Our target is the bacterial addiction module toxin RelE: MPKIPVVFYRESDGTAPVLDWLDALPAKAQDKCRIKIERLYELGHELRRPEADLLRDGIYELRIGLQGMNYRILYFFHGRTAAVLAHGLVKERVVPSREIELALTRKRRFEQDPERHTYEET

Our starting nanobody, numbered sequentially along its chain, is: EVQLVESGGGVVQPGGSLRLSCAASGFTKGGFRMAWYRQAAGIERELIASILLNVKPSYVDSVKGRFTISRDNSENTMYLQMNSLRAEDTGLYYCARLGASNSKEQYWGQGTLVTVSS

Every structure and outcome here is a computed prediction, and real binding may differ.

We begin with Phe27→Tyr and Arg33→Glu in the binder's CDR1, and predicted binding is greatly impaired. Phe27 lay against the target's Ala27 and Lys28, while Arg33 hydrogen-bonded to its Tyr119 and formed a salt bridge with its Glu121. The variant cannot be placed reliably. Repulsion between glutamates is a plausible cause, though either substitution could contribute.

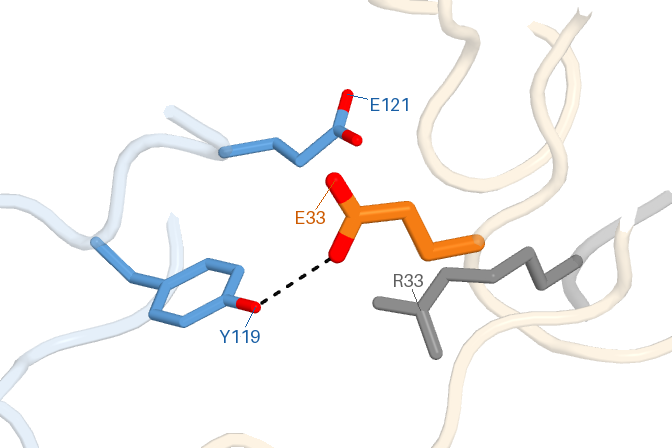
Arg33→Glu, with the old side chain gray, the new one orange, and target Tyr119 and Glu121 blue. Each close-up shows one of several predicted models, with close polar atoms joined by dashes; the text counts only contacts that most of the models share.

Starting over with Asn54→Ile in CDR2 and Ser101→His in CDR3, modelled engagement fades. Ile54 adds target Val6 to an existing contact with Tyr41. His101 reaches target Leu19, Asp20 and Tyr119, but gives up serine's side-chain hydrogen bond to Asp23. Touching more of the target need not help, and we keep the starting design.

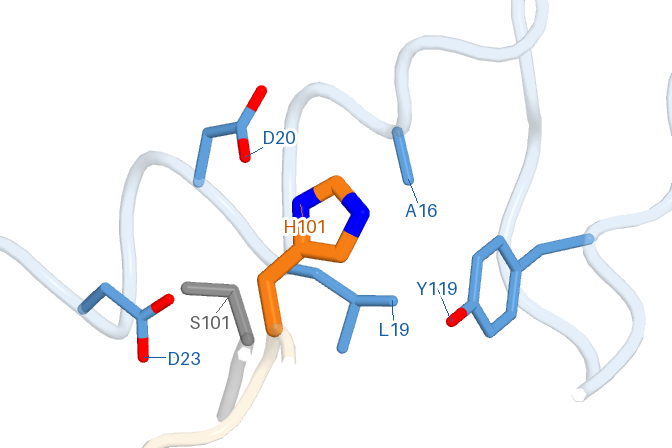
Ser101→His near target Leu19, Asp20, Asp23 and Tyr119.

After Arg97→Lys and Tyr107→Arg in CDR3, the predicted interface is about as stable as before. Lysine preserves the positive charge and the salt bridge to target Asp31, and neither residue at 107 steadily touches the target. Neither substitution is kept.

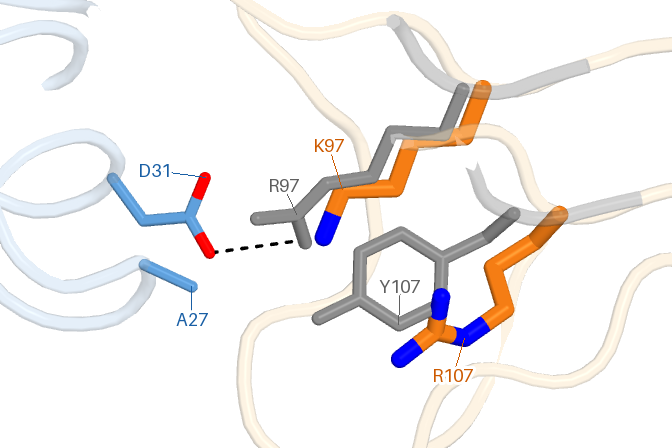
Arg97→Lys and Tyr107→Arg, with target Ala27 and Asp31.

Phe32→Tyr in CDR1 and Leu53→Tyr in CDR2 are expected to make the nanobody bind far worse. Phe32 nestled among target Leu22, Gln30, Cys33, Arg34 and Ile37, and Leu53 met target Phe8 and Arg34. Now no dependable pose emerges. Two tyrosines may be too bulky or polar for this partly hydrophobic surface.

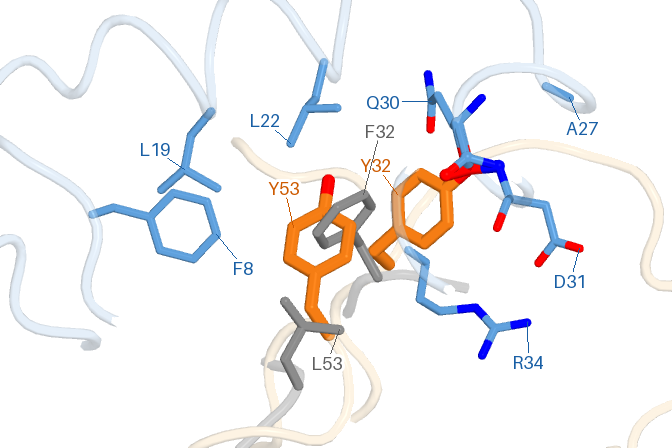
Phe32→Tyr and Leu53→Tyr, with target Phe8, Leu22, Gln30 and Arg34.

Following Arg33→Lys and Asn54→Thr, computed binding is essentially unchanged. Lys33 keeps the salt bridge to target Glu121 without the hydrogen bond to Tyr119, hinting that the charge matters more. Thr54 leaves target Tyr41 and only grazes Glu38. We stay with the starting design.

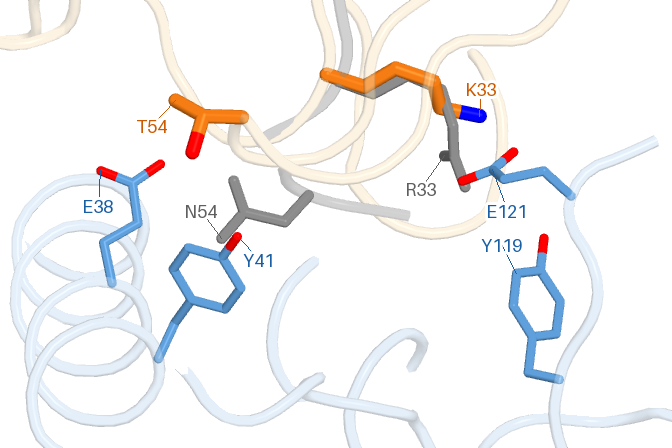
Arg33→Lys and Asn54→Thr, with target Glu38, Tyr41, Tyr119 and Glu121.

With Gly99→Thr and Asn102→Ser in CDR3, predicted engagement intensifies. Both new residues merely brush target Asp23, much as Gly99 did, but the backbone of binder Ser101 gains a hydrogen bond to it. Perhaps the pair settles the loop into a better shape. This becomes the best design so far.

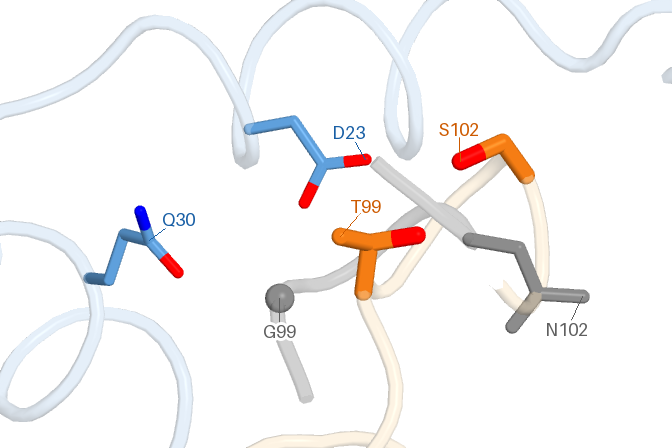
Gly99→Thr and Asn102→Ser, with target Asp23 and Gln30.

Adding Phe32→Tyr and Ala100→Leu leaves the modelled interface about equally stable. The pose shifts: Tyr32 retains only target Arg34, while Leu100 swaps alanine's backbone hydrogen bond to target Asp23 for packing against Leu22 and Asp23. Gains may offset losses, and we keep neither change.

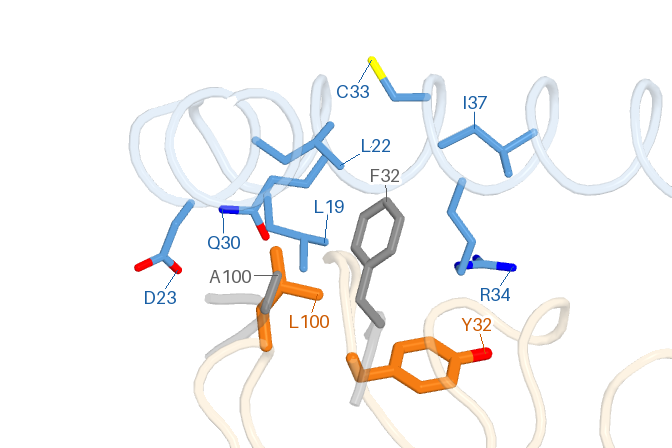
Phe32→Tyr and Ala100→Leu, with target Leu22, Asp23 and Arg34.

Phe27→Trp is predicted to make little difference to binding. The larger ring rests on target Ala27 instead of Lys28, apparently an even trade, so Phe27 stays.

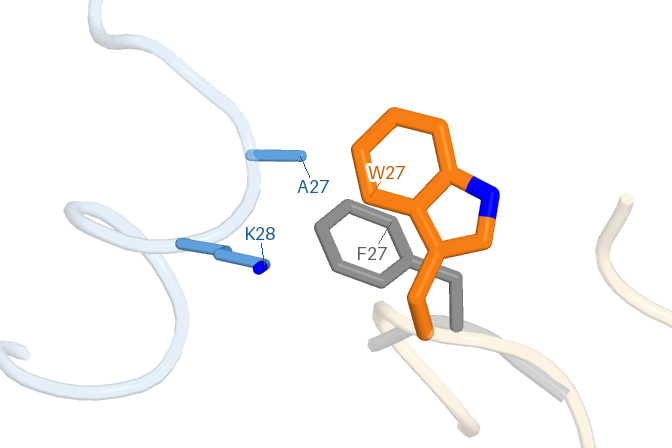
Phe27→Trp beside target Ala27 and Lys28.

Following Leu53→Phe and Ala100→Arg, the complex shows impaired predicted binding. Phe53 leaves target Phe8 and spreads along the helix from Arg34 to Tyr41, and Arg100 gains a salt bridge to target Asp20. However, binder Arg33 and Ser101 lose hydrogen bonds to target Tyr119 and Asp23, respectively. The larger side chains may be displacing useful interactions.

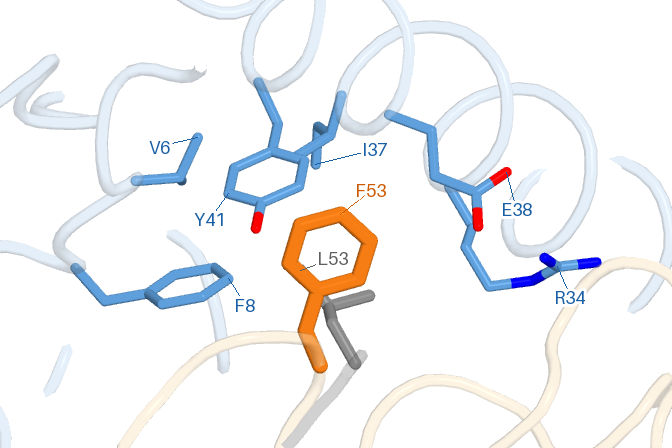
Leu53→Phe among target Phe8, Arg34, Ile37 and Tyr41.

With Gly31→Lys and Phe32→His in CDR1, computed engagement fades sharply. Gly31 only skimmed target Arg34, and the variant has no trustworthy pose to inspect. Losing glycine's flexibility could hurt, as could putting a polar ring where Phe32 met target Leu22 and Ile37.

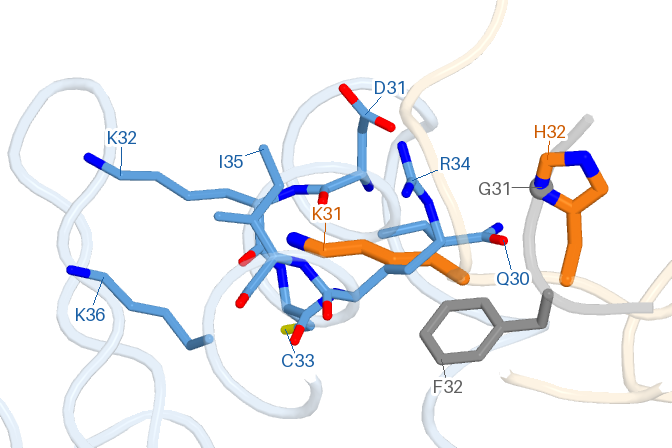
Gly31→Lys and Phe32→His laid onto the earlier pose, with target Gln30 through Lys36.

After Phe32→Leu and, in CDR2, Leu52→Ile, the interface is predicted to be more stable. Leu32 keeps target Leu22 and Gln30 and adds Asp23, releasing Cys33, Arg34 and Ile37. Ile52 keeps target Phe8 and Leu19 and adds Tyr119. The binder also shifts, and its Lys29, in CDR1, now hydrogen-bonds to the backbone of target Asp23 and Leu25 and leans on Ala27. That new seating may explain the gain, though we cannot credit either substitution alone. We carry both forward.

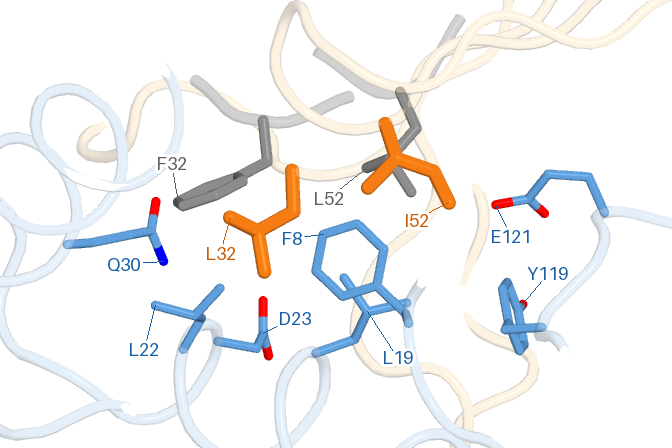
Phe32→Leu and Leu52→Ile, with target Phe8, Leu19, Leu22, Asp23, Gln30 and Tyr119.

Val55→His in CDR2 is expected to make the nanobody bind worse. Valine fitted against target Val6, Ile37, Glu38 and Tyr41, whereas histidine holds only Tyr41, and binder Lys29 loses its new hydrogen bonds. This largely hydrophobic patch seems to prefer a compact, nonpolar side chain.

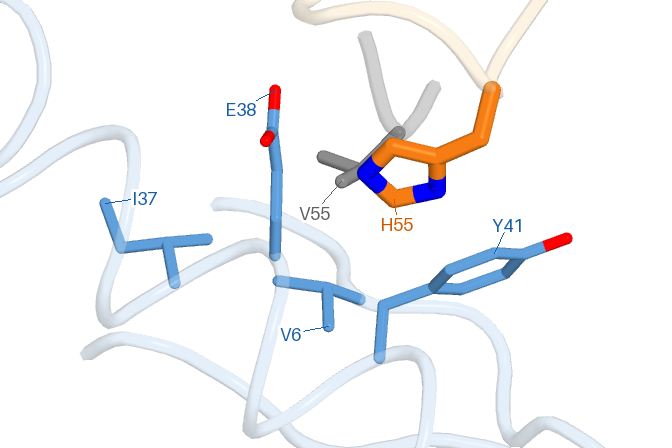
Val55→His beside target Val6, Ile37, Glu38 and Tyr41.

Following Pro57→Thr, also in CDR2, modelled binding improves. Neither residue steadily touches the target, so direct contacts don't explain it. Nearby, binder Val55 gains target Phe8, perhaps because removing proline lets the backbone adjust. Thr57 joins the best design so far.

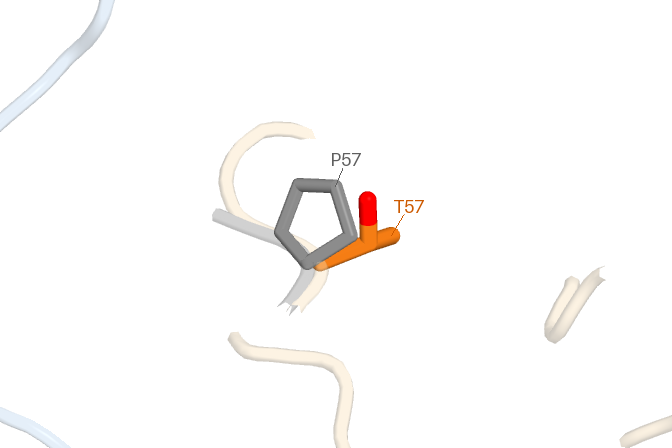
Pro57→Thr, with no target residue close enough to draw.

The Lys29→Leu variant's predicted engagement falls steeply. Leucine has no amino group to bond with the backbone of target Asp23 and Leu25, and it settles against Arg34 instead. The pose shifts, bringing the binder's Arg71 near that same positive target residue. This single substitution suggests that lysine helps anchor the pose.

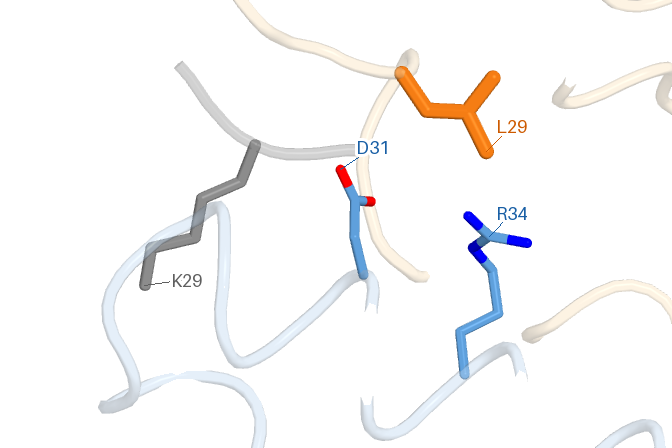
Lys29→Leu, with the old binder laid onto the new pose, near target Asp31 and Arg34.

After Arg33→Lys and Leu53→Phe, the computed interface is less stable. Lys33 again keeps target Glu121 and loses Tyr119. Phe53 adds target Leu22 to Arg34 and Ile37, but binder Lys29 loses its hydrogen bonds. Since Lys33 was tolerated in an earlier round, suspicion falls on the ring, without proof.

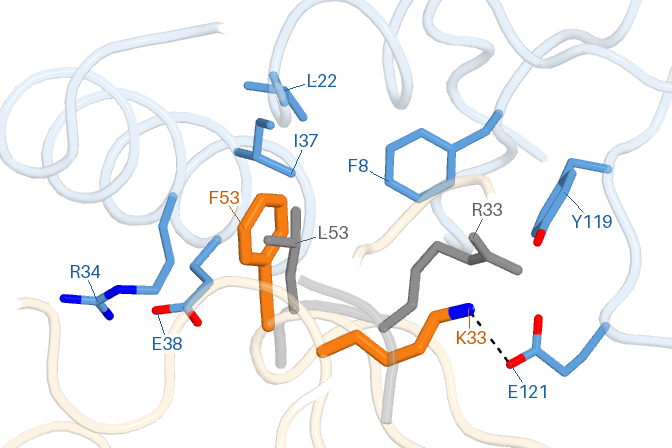
Arg33→Lys and Leu53→Phe, with target Leu22, Arg34, Ile37, Tyr119 and Glu121.

Ser50→Thr in CDR2 is predicted to make the nanobody bind far worse. Both residues sit against target Glu121, so the local contact explains little. Farther away, binder Lys29 lets go of the target backbone, suggesting that one extra methyl group can disturb the whole fit.

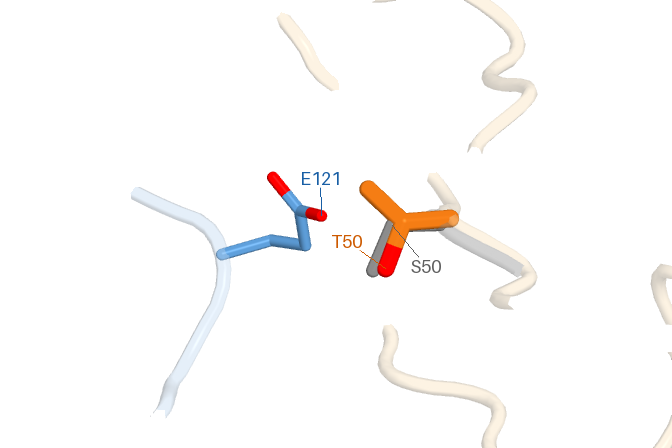
Ser50→Thr beside target Glu121.

Following Lys29→Phe and, in CDR2, Lys56→Ser, predicted binding is severely impaired. Phe29 cannot make lysine's hydrogen bonds and finds no lasting contact. Ser56 gives up a salt bridge to target Glu120 and just grazes Val6. Either loss could matter.

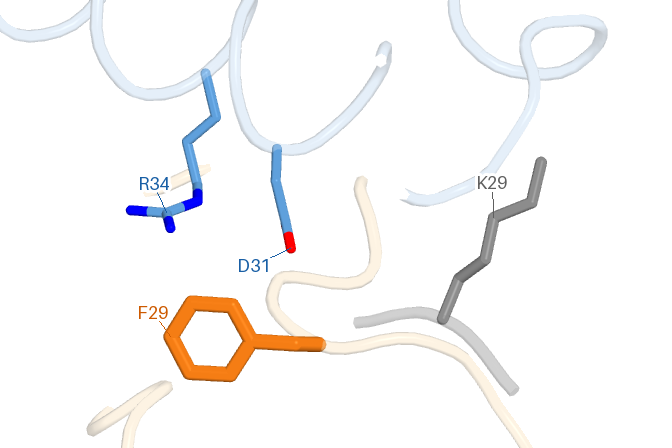
Lys29→Phe, with the old binder laid onto the new pose, near target Asp31 and Arg34.

With Lys29→Glu and Ser101→Ala, modelled engagement fades dramatically. Glutamate cannot donate hydrogen bonds to backbone carbonyls, and it only brushes target Ala27 and Gln30. Ala101 keeps its backbone bond to target Asp20 and its contact with Tyr119, but loses the hydroxyl's bonds to Ala16 and Asp20. Both substitutions remove donors, which may explain the drop.

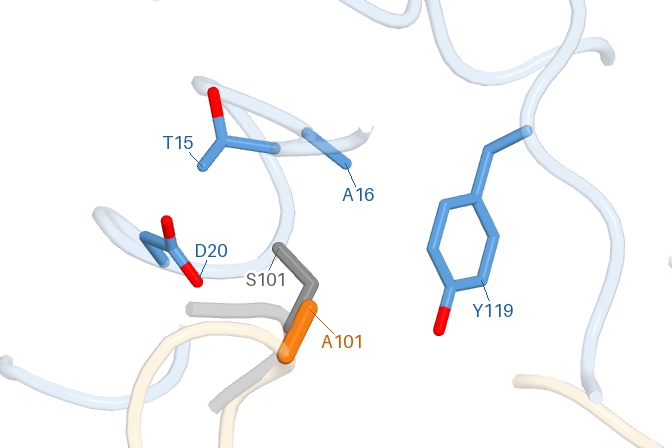
Ser101→Ala near target Thr15, Ala16, Asp20 and Tyr119.

The best design overall carries Phe32→Leu, Leu52→Ile, Pro57→Thr, Gly99→Thr and Asn102→Ser. Its interface is confidently modelled, and it is predicted to bind far better than the start: EVQLVESGGGVVQPGGSLRLSCAASGFTKGGLRMAWYRQAAGIERELIASIILNVKTSYVDSVKGRFTISRDNSENTMYLQMNSLRAEDTGLYYCARLTASSSKEQYWGQGTLVTVSS

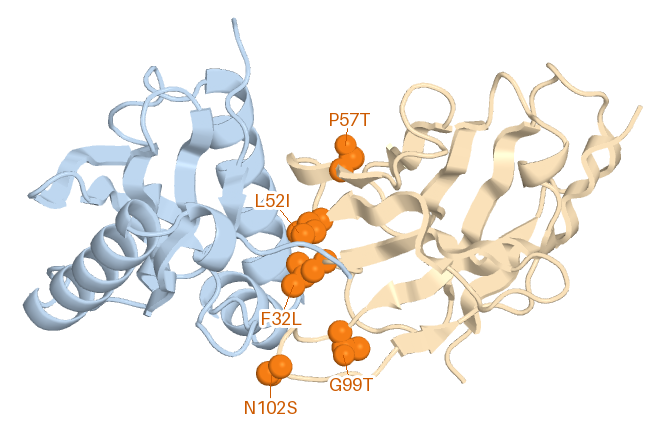
The final complex, with the target pale blue, the binder pale orange and the changed side chains as orange spheres.

So what does RelE want from a binder? The predictions favor aliphatic side chains on its hydrophobic surfaces: Leu32 against target Leu22, Ile52 against target Phe8 and Leu19, and Leu53 and Val55 around target Ile37. Around these, they favor positive charges and hydrogen-bond donors: Lys29 reaching the target backbone at Asp23 and Leu25, Arg33 and Lys56 pairing with target Glu121 and Glu120, and Ser101 and Ser102 bonding to target Asp20. They also prefer a small serine at binder position 50 and threonine over proline at 57.

They disfavor replacing the binder's Lys29, or putting histidine at 55 or threonine at 50. Aromatic rings at 53 and a negative charge at 33 also look unfavorable, though we see those only alongside other substitutions. Above all, the predictions favor preserving Lys29's hold on the target backbone over adding bulk for extra contacts.